Researcher: The target is the molybdopterin synthase sulfur carrier subunit from Leeuwenhoekiella aequorea: MTITLKYFGQLAEVFETSEETRDLENINVTDLIKEISSGYDLDHIPYQIAVNQRIIDCNEQVNLNDGDTLALLPPFAGG

The starting nanobody, numbered sequentially, is: QVQLQESGGGLVQAGGSLRLSCAASGRTSSIYIVGWFRQAPGKEREFVAAISLEEGYTYDADSVKGRFAISRDNAKNTVYLQMNSLKPEDTAVYYCAAATPDAMSTRPGEYDYWGQGTQVTVSS

Predicted starting complex, target first:
């Protein structure tokens, strides 16, 4: 399946792009975050995650479908 | 400044649906986030949902996730809260609020403008 990834704010600088696509097998958001963060030090960068413009909680299990967009955004209030 | 007017509240049976509207007027170009809060008798005001007006990103509280959906119509300066599968626990006065910082928040203190509220009552 093809997933669009969007990176906002500081995350666009870390990933050196604001958008990319990936072809993936069946995956949930948690596993995709682990895959894309491999090789980057995201432990010290706060962010929120959205699927198709809906911000999800860090422990929320969300399965991805073909054509979905996952976004990494600045955190809530304060930035 | 900015004025917010809620509408669409009322009495509904459990399992039913309502759609709330929040019409904004005044200097609406200065607001970036619109949220819905609710307050039941004897409780503190509780976050329900919020939307960013420019980018359309939404966040829902756990208690309403999957049942409520926030949306916007920027041409009408109006934000909606679609409430489905209503429960007696959803009974409250619902408030629309707007924030000038372009940063999503679940905290009432981060919102600069407030409507007067609309009553939603869900009978069992």
């Amino acid at each position: 399946m093809t997933i669009t990834l969007k990176y906002f704010g500081q995350l666009a600088e870390v990933f050196e792009t604001s958008e990319e696509t990936r072809d993936l097998e069946n995956i949930n958001v948690t596993d995709l975050i682990k895959e894309i963060s491999s090789g980057y030090d995201l432990d010290h960068i706060p962010y929120q995650i959205a699927v198709n413009q809906r911000i999800i909680d860090c422990n929320e299990q969300v399965n991805l479908n073909d054509g979905d967009t996952l976004a990494l955004l600045p955190p809530f209030a304060g930035g | 400044q900015v004025q917010l007017q809620e509408s669409g509240g009322g009495l509904v049976q459990a399992g039913g649906s309502l759609r709330l509207s929040c019409a904004a007027s005044g200097r609406t170009s200065s607001i970036y986030i619109v949220g819905w809060f609710r307050q039941a008798p004897g409780k503190e005001r509780e976050f329900v949902a919020a939307i960013s007006l420019e980018e359309g990103y939404t966040y829902d509280a756990d208690s309403v996730k999957g049942r409520f959906a926030i949306s916007r119509d920027n041409a009408k300066n109006t934000v909606y809260l679609q409430m489905n599968s209503l429960k007696p626990e959803d009974t409250a006065v619902y408030y629309c609020a707007a924030a000038t910082p372009d940063a999503m928040s679940t905290r009432p203190g981060e919102y600069d403008y407030w409507g007067q509220g609309t009553q939603v009552t869900v009978s069992s």

All structures and binding effects here are computed, not measured.

True or false: Y to N at binder position 59 would boost affinity.

Modeller: False; predicted affinity drops sharply. In CDR2, Y59 lies against target I55, D57 and F76 and hydrogen-bonds to D57. Asparagine probably cannot span that surface, and the variant has no reliable placement.

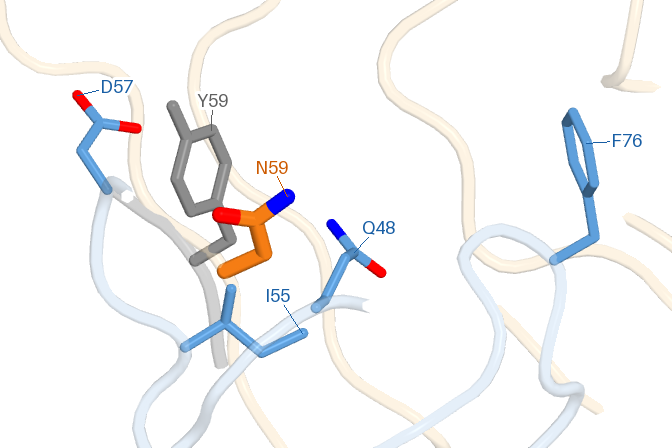
Y to N at position 59 near target I55, D57 and F76, with the old side chain gray, the new orange and the target blue. The close-ups each come from a single predicted structure, whose polar contacts are dashed; only those that persist from model to model count as bonds in the text.

Researcher: How is binding affected by G to Y at position 56 with M to V at position 104?

Modeller: Very negatively, in the prediction. G56 grazes target Q53, while M104, in CDR3, rests on target F76 and pairs its backbone with A77. Short, branched valine may fit poorly, but the pose is uncertain and either replacement could be responsible.

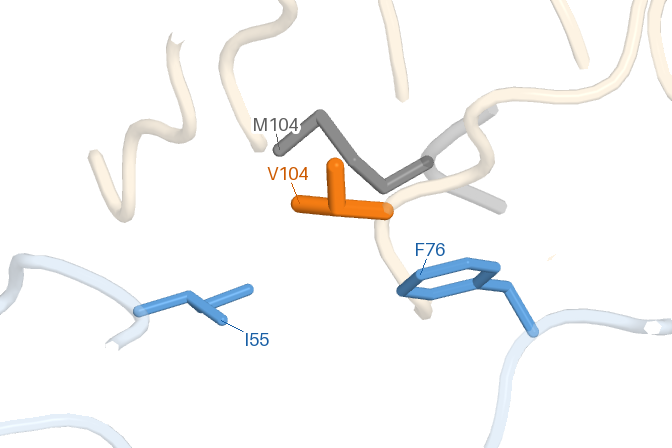
M to V at position 104, with target I55 and F76.

Researcher: Does E to W at position 55, with E to F at position 110, favour binding?

Modeller: The pair is predicted to disfavour it. E55 makes a backbone hydrogen bond with target Q53, and E110 brushes target A77. Two acids become bulky aromatics, but without a dependable pose the cause stays open.

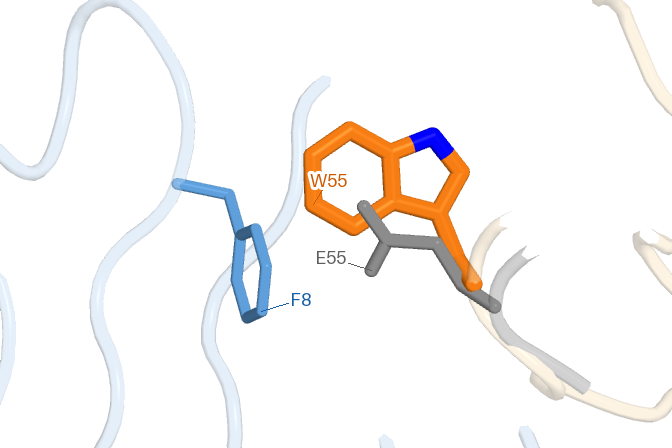
E to W at position 55, with target F8.

Researcher: How do G to Q at position 56 and Y to F at position 59 alter the interaction?

Modeller: The modelled interaction is diminished, with no settled pose. Phenylalanine lacks the hydroxyl for bonding to target D57, which may matter, although glycine's flexibility beside target Q53 goes too.

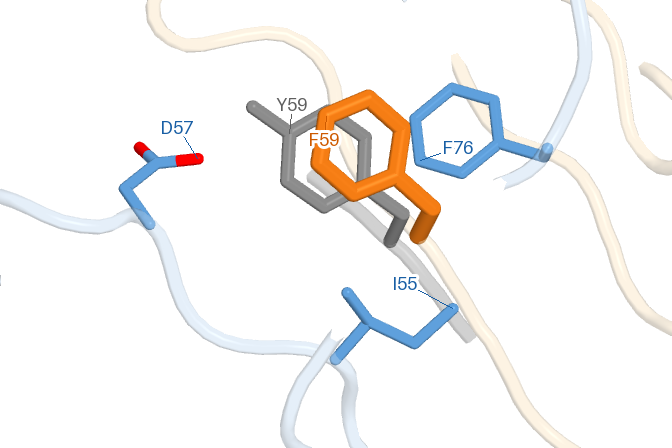
Y to F at position 59, with target I55, D57 and F76.

Researcher: Is the variant with G to T at position 56 and T to S at position 58 predicted to be the better binder?

Modeller: No, predicted far worse. T58 pairs its backbone with target Q53 and I55. Serine could do likewise, so the old contacts do not explain the loss, and the new ones are uncertain.

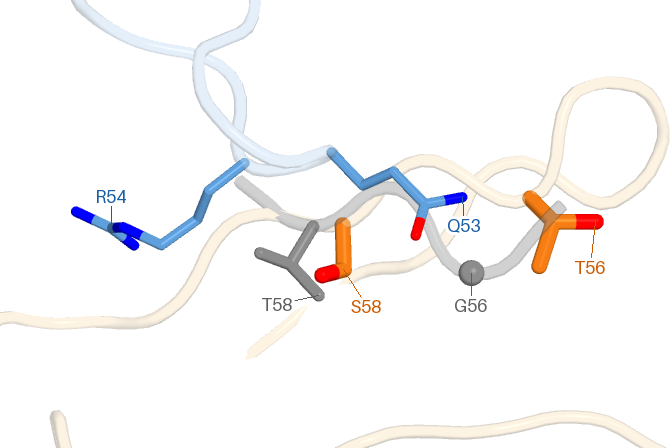
G to T at position 56 and T to S at position 58, with target Q53 and R54.

Researcher: True or false: E to I at position 54 plus A to G at position 103 would raise affinity.

Modeller: False; computed affinity goes down, and the docking becomes unreliable. E54 has no lasting contact, but A103 sits against target A77. Glycine removes its methyl group and may loosen CDR3.

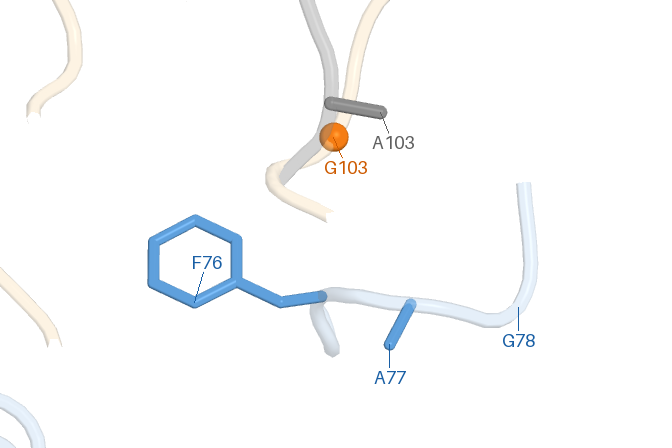
A to G at position 103, with target F76, A77 and G78.

Researcher: What about A to G at position 103 with T to I at position 106?

Modeller: Predicted binding suffers, again without a clear pose. T106 makes no steady contact in the template, our best design so far. Both this step and the previous one remove the methyl beside target A77, which is suggestive, though neither isolates it.

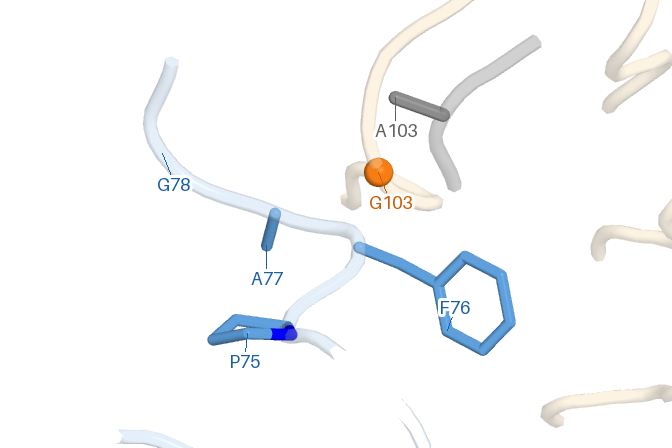
A to G at position 103, with target P75 through G78.

Researcher: Do T to L at position 58 and Y to N at position 59 favour binding?

Modeller: They are expected to disfavour it. Leucine could keep the backbone bonds to target Q53 and I55, though its placement is uncertain. Losing Y59's ring is the likelier cause, since that replacement already hurts alone.

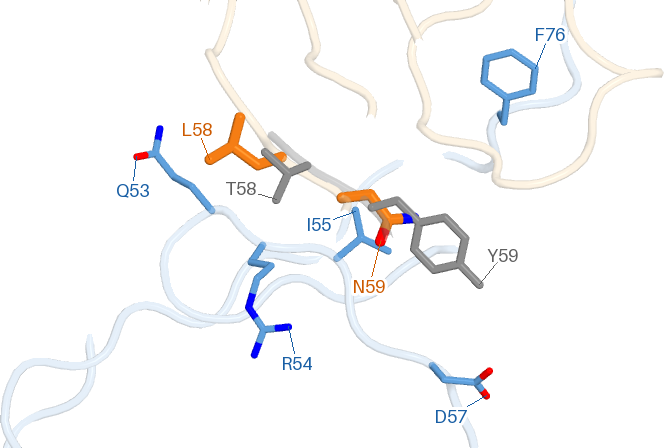
T to L at position 58 and Y to N at position 59, with target Q53, R54, I55, D57 and F76.

Researcher: How does S to Q at position 105 alter the interaction?

Modeller: It weakens in the model. S105 only skims target A77. The longer glutamine may crowd that spot, but there is no trustworthy pose to check.

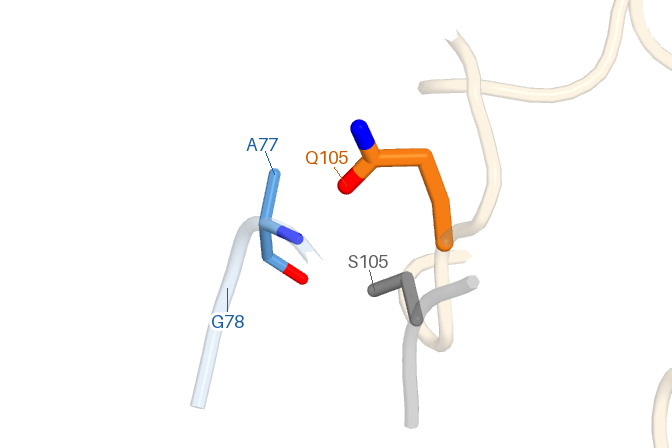
S to Q at position 105, with target A77 and G78.

Researcher: Is G to N at position 56 with S to G at position 105 predicted to bind better?

Modeller: No, predicted worse, with the pose unresolved. Both original residues touch the target lightly, at Q53 and A77 respectively. Every variant replacing G56 has lost ground, perhaps because the loop needs glycine, but each carries another replacement.

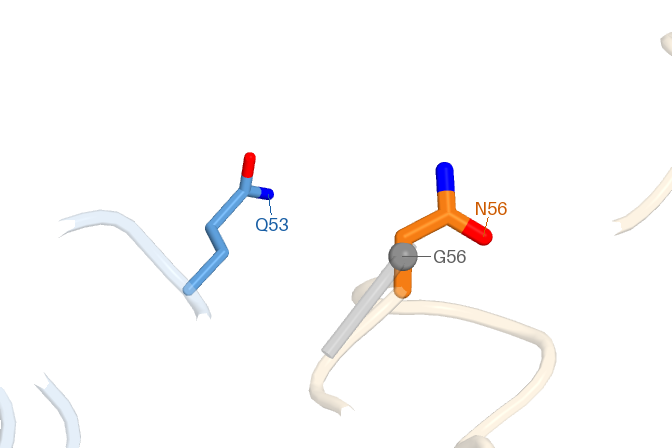
G to N at position 56, with target Q53.

Researcher: True or false: A to R at position 99 would boost affinity.

Modeller: True, predicted affinity rises greatly, and this becomes the template. A99 has no steady contact, and R99 merely brushes target A77. Elsewhere, binder E55 now packs against target F8, and binder Y57 and M104 against target I55. The benefit may be indirect, with arginine helping to seat the loops.

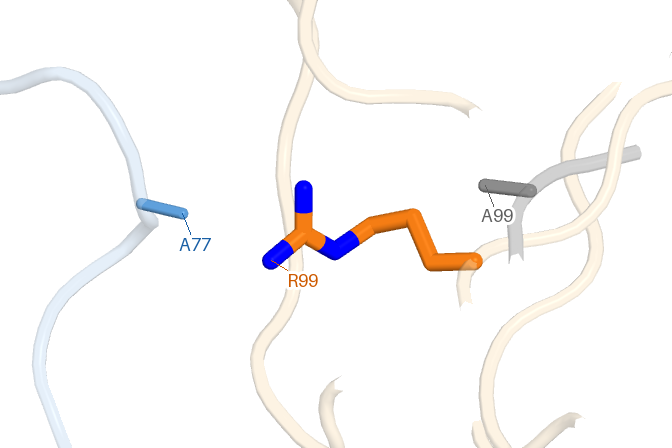
A to R at position 99, with target A77.

Researcher: How is binding affected by Y to F at position 57 with S to A at position 105?

Modeller: Positively, the prediction says, and both are carried forward. F57 keeps tyrosine's contacts with target F8, A50, Q53, I55, A71 and L73, a mostly nonpolar patch that may prefer a ring without a hydroxyl. A105 gives up the hydrogen bond that S105 makes to the target's A77 backbone in the R99 design. Neither can take sole credit.

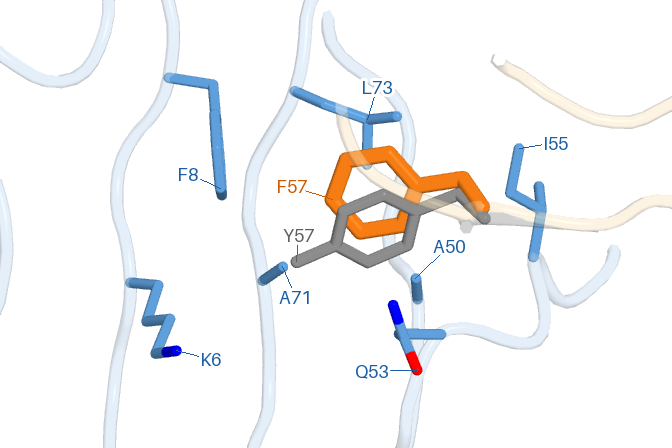
Y to F at position 57, with target F8, A50, Q53, I55, A71 and L73.

Researcher: Do Y to H at position 59 and R to Y at position 99 favour binding?

Modeller: They strongly disfavour predicted binding and leave no credible pose. Histidine may not reproduce tyrosine's reach across target I55, D57 and F76, and the helpful arginine near target A77 disappears as well.

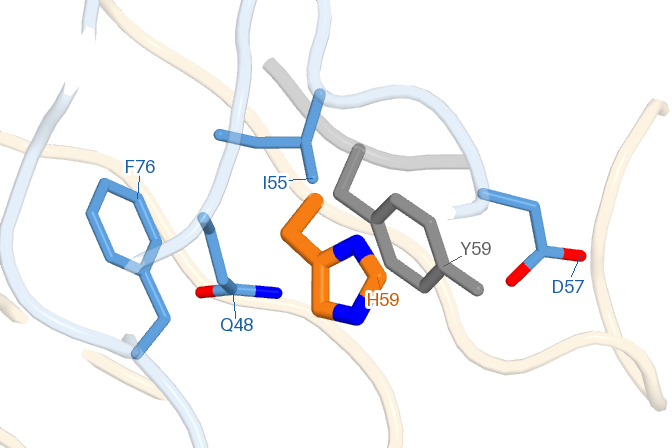
Y to H at position 59, with target I55, D57 and F76.

Researcher: How do E to D at position 55 and A to G at position 103 alter the interaction?

Modeller: It is greatly diminished in the model. Aspartate keeps the charge and could keep the backbone bond to target Q53, while glycine removes light contacts with target P75 and A77. The pose is uncertain, but suspicion again falls on G103.

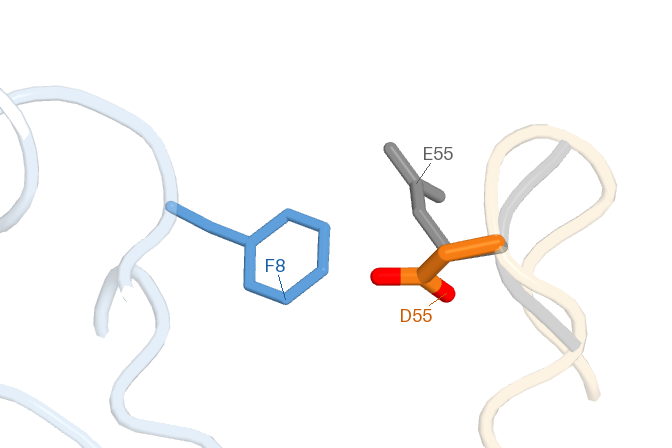
E to D at position 55, with target F8, the variant overlaid on the earlier design's pose.

Researcher: Is T to F at position 58 with Y to I at position 59 predicted to be better?

Modeller: No, predicted far worse. F58 keeps the backbone pairing and adds packing against target Q53 and R54, but I59 holds only target I55, losing D57 and F76. The binder shifts, and its S52, F57 and A103 meet target F76 while its T106 leaves it. Binder K65 loses its salt bridge to target D57, and binder M104 its backbone bond to A77. The new packing apparently cannot compensate.

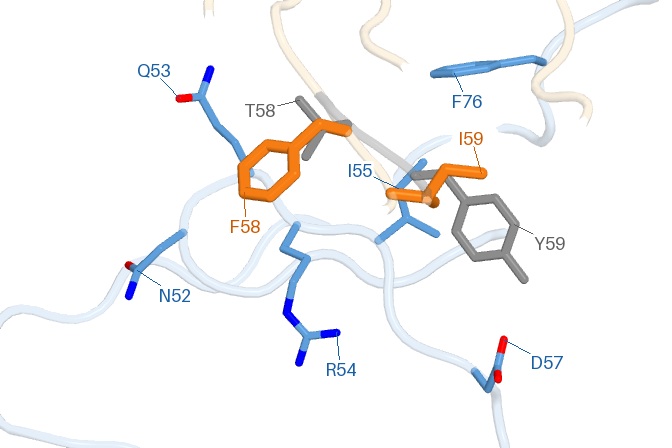
T to F at position 58 and Y to I at position 59, with target Q53, R54, I55, D57 and F76.

Researcher: True or false: Y to G at position 32 plus A to L at position 103 would raise affinity.

Modeller: True, predicted affinity goes up, and both are kept. Position 32, in CDR1, has no steady contact before or after. Where A103 grazes target P75 and A77, L103 packs against P74 and A77. Extra nonpolar bulk plausibly helps, consistent with the glycine results at 103, though this step does not isolate it.

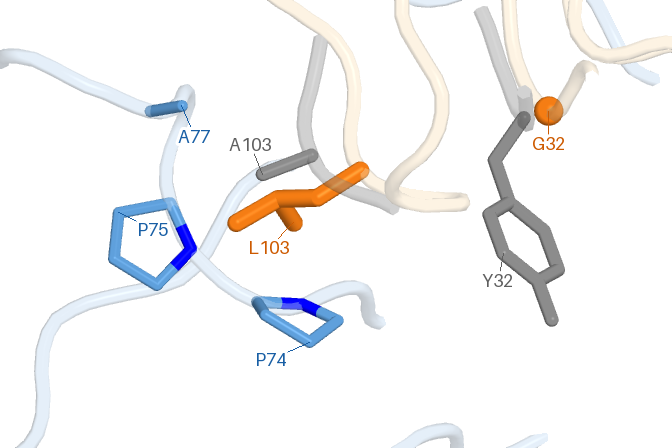
A to L at position 103 and Y to G at position 32, with target P74, P75 and A77.

Researcher: Which design comes out best overall?

Modeller: That one, carrying G32, F57, R99, L103 and A105. It has a confidently modelled interface and is predicted to bind far better than the start: QVQLQESGGGLVQAGGSLRLSCAASGRTSSIGIVGWFRQAPGKEREFVAAISLEEGFTYDADSVKGRFAISRDNAKNTVYLQMNSLKPEDTAVYYCAARTPDLMATRPGEYDYWGQGTQVTVSS

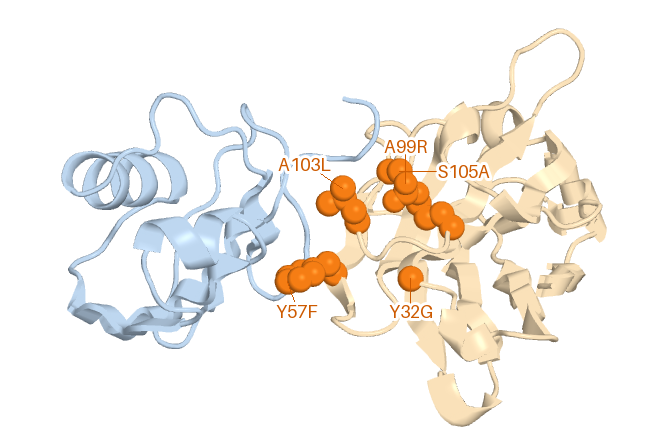
The final complex, with the target pale blue, the binder pale orange and the changed side chains as orange spheres.

Researcher: What does this target want from a binder?

Modeller: In CDR2, the predictions favour phenylalanine at 57 on the nonpolar patch around target F8 and L73, backbone pairing from T58 to target Q53 and I55, and tyrosine at 59, combining broad packing with a hydrogen bond to target D57. Framework K65 adds salt bridges to target D57 and E60.

In CDR3, they favour nonpolar side chains along the target's tail: leucine at 103 against P74 and A77, and methionine at 104 against I55 and F76, its backbone bonded to A77. Arginine at 99 gives the clearest single gain, probably indirectly.

They argue against asparagine at 59 and glutamine at 105. Other replacements of Y59, any replacement of G56, and glycine at 103 also look unfavourable, though that evidence comes only from paired changes.